The binder covers an exposed strand and the neighbouring loops of a DUF2187 domain-containing protein from Loigolactobacillus, a surface that mixes hydrophobic and charged side chains.

Target sequence: MDNILTIKLTNGQTITLNEVSTVAVTTNDAVIETTSHDFLNIGRAVKYDITYEGSQHKVFAAEDIASADVVEK

Starting minibinder, 89 residues: SSRGLFRIRVRPDGGIYKIIFDRRDEALIRRAIERVLGISPSNFRASGDDLVFYMSERAFRRYAARNPSVRDFEDAVLLIIEEMARAAQ

Backbone model:
């Protein structure tokens, strides 16, 4: 898994996650697990749980993310 | 009711979209997909505890052409979930 996800937070910080496999998007009604590079396009998200480097997890409140960019290696 | 959150996995797969649902929600899922997409029950397959829905990319493009507020498959997934939530009330 060669996807590198760069997340820019609303506070100006940047976080880089290597080997991203899935994103679990939580809404008020559902948890939607996707492999899509466009996971921010899933509207009404309250939380993202990003799986990277096999079994590592990073969790973000949706309002904390300003942008995200994925680069495939 | 206090059902908790629906659990859905979405997999794009080489010109075919898959949505994997919890099979316990089968009646609700089938109704929601019929109401949102207008698609026949033949697009479903049971797999253990999962109910899997398949839609070709071509079929999705035809649906999106008739439904201009739906720009991508994820928009359709959200409409299905909203209909499931409405019907479960």

The binder's first strand pairs through backbone hydrogen bonds with target Asp29, Val31 and Glu33. Its third helix lies against target Ala30, Ile32 and Ile42 and makes a salt bridge to target Arg44. Every structure and every effect on binding here is a computational judgement, with nothing measured.

## Trial 1: I8M, D72N

What's the verdict on giving the starting binder I8M and D72N?

Prediction: Favourable, with improved binding. This becomes the running best.

On the first strand, Met8 keeps the backbone bonds to target Val31 and Glu33 and adds contact with target Ile32. In a binder loop, Asn72 settles against target Asn41, which Asp72 only grazed. This trial alone cannot say which swap matters.

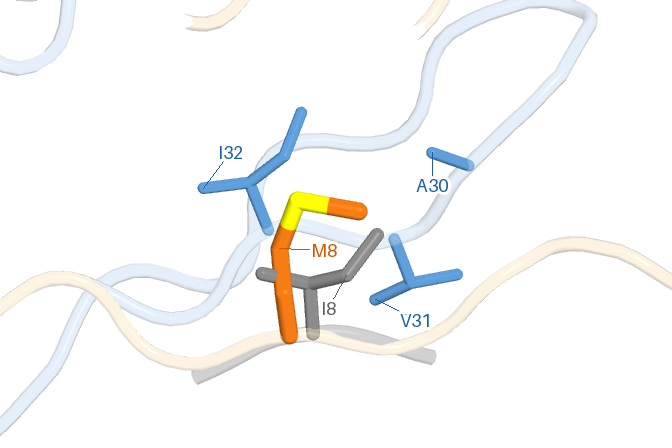
I8M beside target Ala30, Val31 and Ile32, with the old side chain gray, the new one orange and target residues blue. These views use one predicted model apiece and draw its polar contacts as dashes; only those that persist from model to model count as bonds in the text.

## Trial 2: M8I

If the running best takes M8I, which way does binding move?

Prediction: Probably nowhere. The running best keeps Met8.

Ile8 holds the backbone bonds but loses target Ile32, and binder Leu78 leaves target Arg44. Since this variant is simply the start plus D72N, the earlier gain probably comes from Asn72.

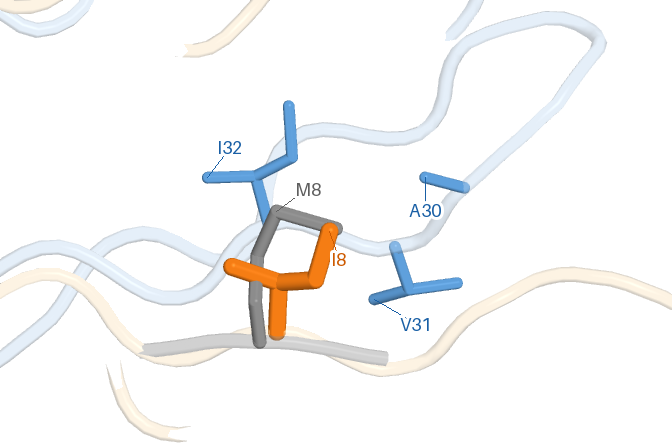
M8I beside target Ala30, Val31 and Ile32.

## Trial 3: M8I, G14A, I20V, E74Q

Were the binder to carry M8I, G14A, I20V and E74Q, how would it fare?

Prediction: Likely on par with the running best, which stays.

Binder positions 14 and 20 make no lasting target contact before or after. On the third helix, Gln74 adds target Asp38 to its contacts, while Ile8 again loses target Ile32. The swaps may each matter little, or their effects may cancel.

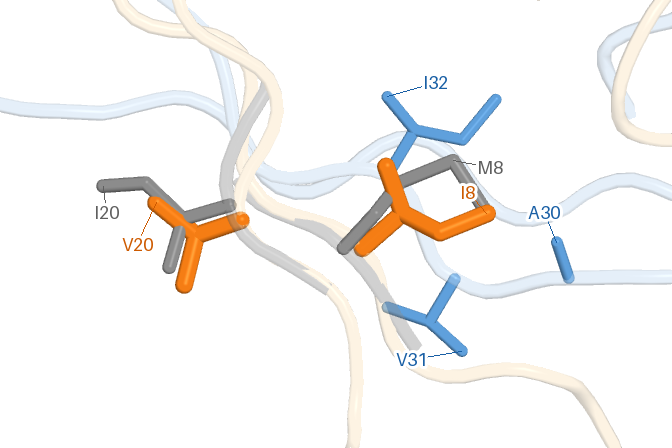
M8I and I20V, with target Ala30, Val31 and Ile32.

## Trial 4: P12K

With P12K, is binding tightened or loosened?

Prediction: Tightened, by the look of it. Lys12 joins the running best.

Pro12, on the first strand, only brushes target Thr35, and Lys12 has no steady partner, so the contacts don't explain the gain. Perhaps the strand is better off without proline, or a positive charge suits the acidic surface nearby.

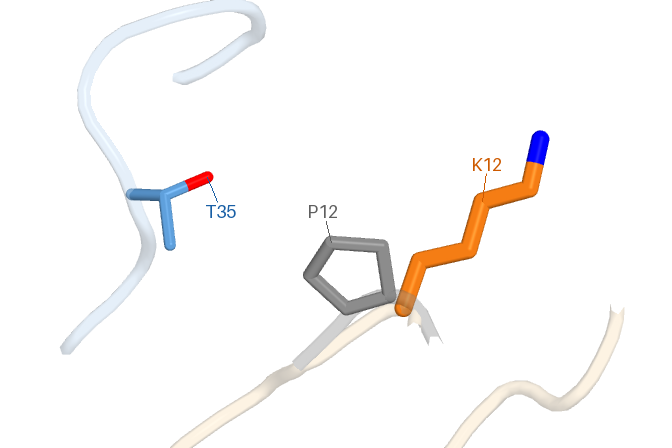
P12K beside target Thr35.

## Trial 5: R9H

What's the binding verdict on R9H?

Prediction: Unfavourable, with weaker binding. Arg9 stays.

His9 keeps the strand's contact with target Glu33 and adds a hydrogen bond to it. However, binder Arg11 loses both its salt bridge to that glutamate and its hydrogen bond to the glutamate's backbone. The new bond seems to displace more valuable ones.

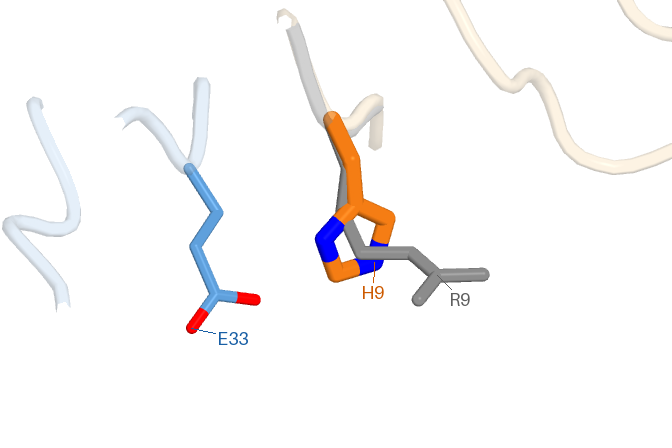
R9H beside target Glu33.

## Trial 6: E74Y

Does E74Y make the binder hold the target better?

Prediction: No, binding stays about the same, and Glu74 remains.

Glu74 touches target Asn41 and Ile42 but sits near the like charge of target Asp38. Tyrosine removes that repulsion and hydrogen bonds to target Thr34 and Asp38. Meanwhile binder Asn72 loses target Asn41 and binder Val10 loses target Ile32, which may offset the gains.

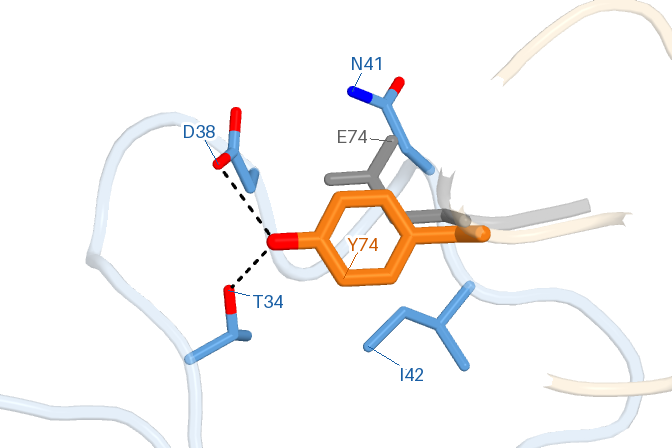
E74Y among target Thr34, Asp38, Asn41 and Ile42.

## Trial 7: M8N, I81W

What's the verdict on M8N with I81W?

Prediction: Very unfavourable, with far weaker binding. Neither is kept.

Binder Met8 and Ile81 both rest on target Ile32, from strand and helix respectively. The variant cannot be placed reliably on the target, so its contacts are unknown. A polar asparagine or a bulky tryptophan could each disrupt this hydrophobic patch.

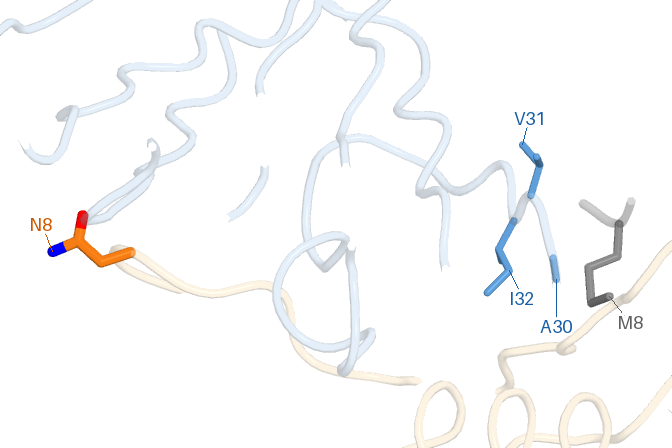
M8N, with the variant laid onto the earlier design's pose, beside target Ala30, Val31 and Ile32.

## Trial 8: L5Y, R7Y, N72E, I81L

Suppose the running best acquires L5Y, R7Y, N72E and I81L: where does binding go?

Prediction: Sharply downward, most likely. The set is dropped.

In the loop before the first strand, Tyr5 loses target Val31. Glu72 scarcely reaches target Asn41, and Leu81 trades target Ile32 for Asp29. Tyr7 gains a hydrogen bond to target Glu33, but the lost packing plausibly outweighs it. No single swap can be blamed.

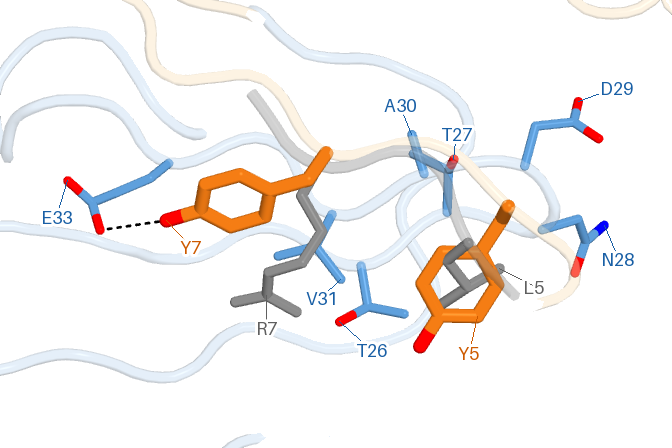
L5Y and R7Y, with target Thr26 through Val31 and Glu33.

## Trial 9: V10L, E82W

How would a binder carrying V10L and E82W compare with the running best?

Prediction: Likely level with it, so neither carries forward.

Leu10, like valine, touches target Ile32 and bonds to the backbone of target Glu33. On the third helix, Trp82 replaces the salt bridge to target Arg44 with packing. An aromatic ring against arginine may be a fair exchange.

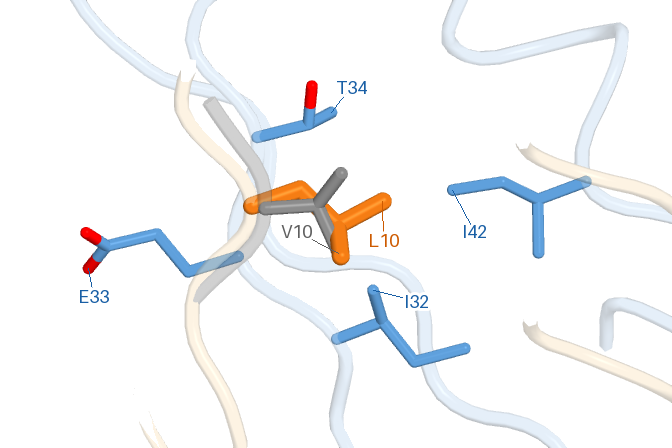
V10L among target Ile32, Glu33, Thr34 and Ile42.

## Trial 10: L5K

Does L5K tighten binding or loosen it?

Prediction: Seemingly neither. Leu5 stays.

Lys5 gives up target Val31 but reaches target Thr26 and hydrogen bonds to the backbone of target Thr27 and Asn28. Its long chain still lies along target Asp29 and Ala30, so polar gains may balance the hydrophobic loss.

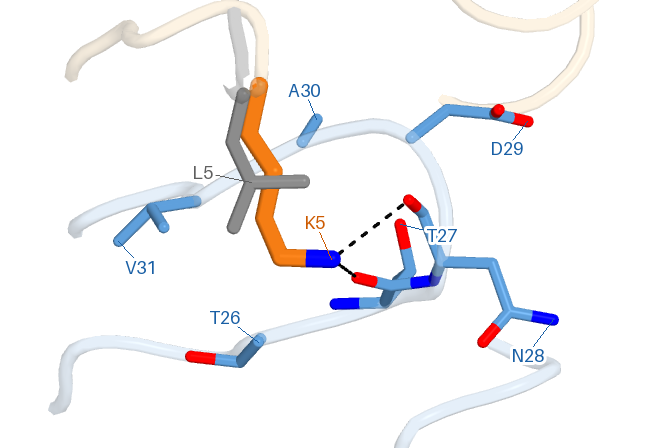
L5K beside target Thr26 through Val31.

## Trial 11: L5V, M8I, E74A, D75E

What's the binding verdict on L5V, M8I, E74A and D75E together?

Prediction: Unfavourable, with much weaker binding. The running best stands.

Val5 loses target Val31, Ala74 loses target Ile42, and Glu75 gives up a faint touch on target Asn41. Ile8 keeps methionine's contacts. Shorter side chains at 5 and 74 plausibly leave hydrophobic surface uncovered, though neither swap is tested alone.

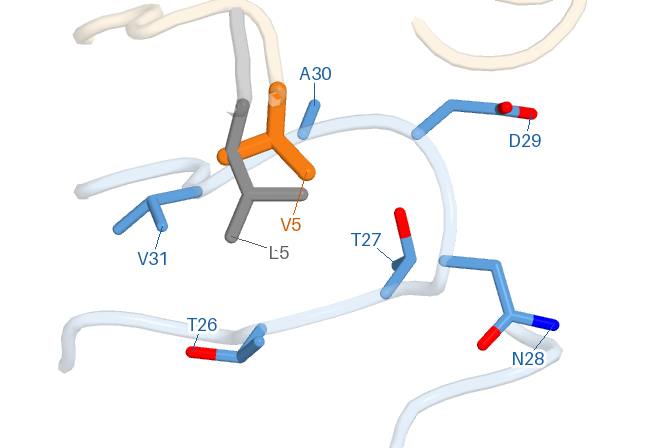
L5V beside target Thr26 through Val31.

## Trial 12: F6A, M8Y

Do F6A and M8Y improve binding?

Prediction: No, it binds worse, and both are set aside.

Ala6 loses phenylalanine's contact with target Ala30 and its backbone bond to target Asp29. Tyr8 keeps its backbone bonds but leans on target Ala30 instead of Ile32. The strand pairing appears to fray at one end, and either swap could contribute.

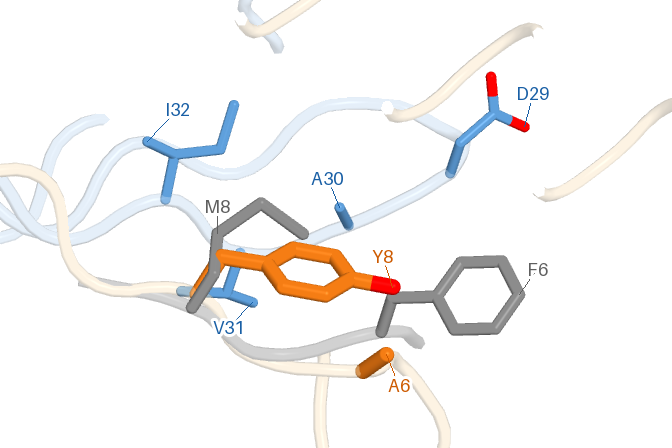
M8Y and F6A beside target Asp29, Ala30, Val31 and Ile32.

## Trial 13: M8R, D75R

What's the verdict on M8R with D75R?

Prediction: Strongly unfavourable, with far weaker binding. Neither is adopted.

No dependable bound arrangement emerges. Binder Asp75 only skims target Asn41, whereas Met8 lies on target Ile32. Burying a charge at position 8 is therefore a plausible cause, though the pair leaves this unproven.

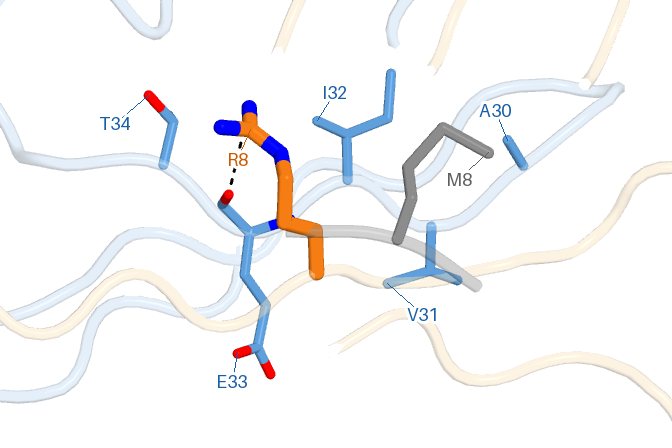
M8R beside target Ala30 through Thr34.

## Trial 14: E74K

If the running best acquires E74K, in which direction does binding move?

Prediction: Steeply downward, most likely. Glu74 stays.

Lys74 forms a salt bridge with target Asp38 and a hydrogen bond with target Thr34, yet both it and binder Asn72 lose target Asn41. Tyrosine kept its own contact with Asn41 and was tolerated, so that loss may matter. The contacts do not fully explain so large a drop.

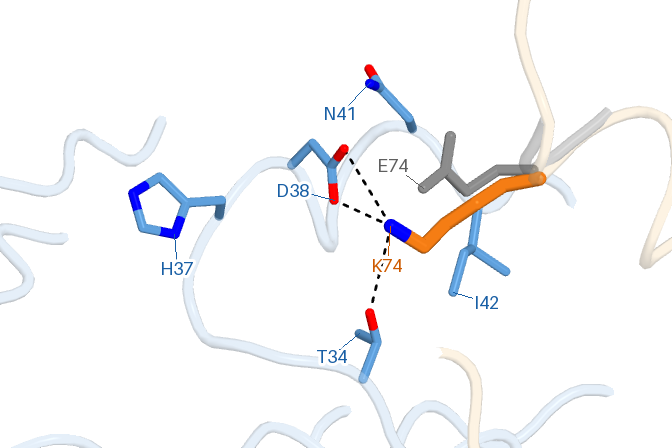
E74K among target Thr34, His37, Asp38, Asn41 and Ile42.

## Trial 15: M8I, I29A, R45E, E82D

Were the binder to carry M8I, I29A, R45E and E82D, how would it fare?

Prediction: Likely better than the running best, which it replaces.

Here Ile8 retains target Ile32. Asp82 preserves the salt bridge to target Arg44, despite nearing the like charge of target Asp29. Binder positions 29 and 45, in the first helix and third strand, have no steady target contact. Binder Lys12 gains a salt bridge to target Asp38, but that also appears in losing variants, so the gain has no clear source.

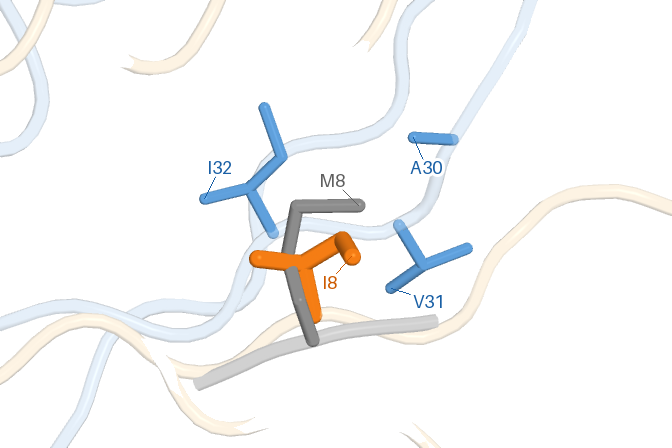
M8I beside target Ala30, Val31 and Ile32.

## Trial 16: R9M, D75I, L78V, A85R

With R9M, D75I, L78V and A85R, is binding tightened or loosened?

Prediction: Greatly loosened, it appears. None is kept.

Met9 still touches target Glu33, and Arg85 gains a salt bridge to target Asp29. But Val78 trades target Gly43 for Arg44, Ile75 and Asn72 lose target Asn41, and binder Glu74 loses its hydrogen bond there. Binder Lys12 also loses its bridge to target Asp38. The helix may gain at one end while slipping at the other.

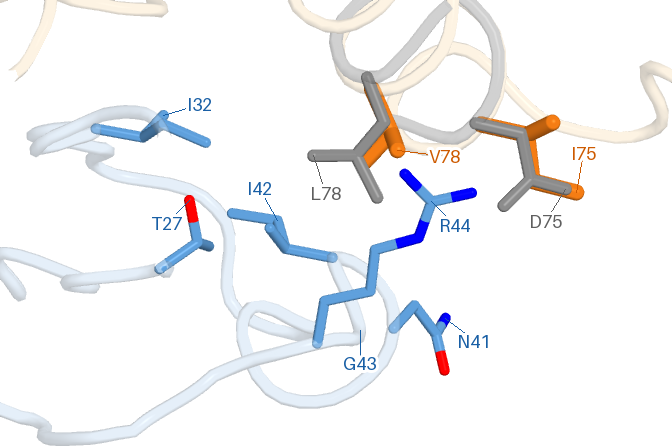
L78V and D75I, with target Thr27, Ile32 and Asn41 through Arg44.

## What the target wants

The overall best comes from trial 15 and differs from the start by P12K, I29A, R45E, D72N and E82D. It is predicted to bind far better than the start, with a confidently modelled interface.

Its sequence: SSRGLFRIRVRKDGGIYKIIFDRRDEALARRAIERVLGISPSNFEASGDDLVFYMSERAFRRYAARNPSVRNFEDAVLLIIDEMARAAQ

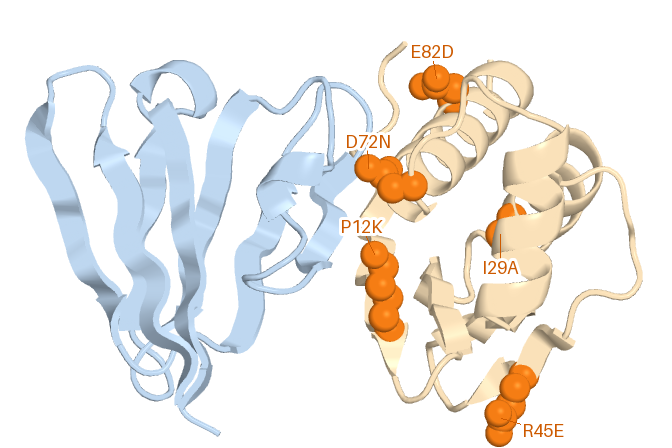
The whole final complex, with the target pale blue, the binder pale orange and side chains that differ from the start as orange spheres.

The predictions favour a binder strand whose positions 6, 8 and 10 pair with the backbone of target Asp29, Val31 and Glu33. Around target Ala30 and Ile32 they favour hydrophobic side chains: Phe6, isoleucine or methionine at 8, valine or leucine at 10, and Ile81. Position 5 accepts leucine or lysine. Arg9 leaves binder Arg11 free to bridge to target Glu33, and lysine is preferred to proline at 12.

In and beside the binder's third helix, they favour Asn72 against target Asn41, Leu78 on target Ile42, and an acid at 82 facing target Arg44, though tryptophan seems tolerated there. Position 74 suits a side chain touching both target Asn41 and Ile42, as glutamate, glutamine and tyrosine do.

They disfavour histidine at 9 and lysine at 74, despite the new bonds each makes. Less certainly, because those swaps came in groups, they warn against polar or charged residues at 8, extra bulk at 81, and smaller side chains at 5, 6, 74 and 78.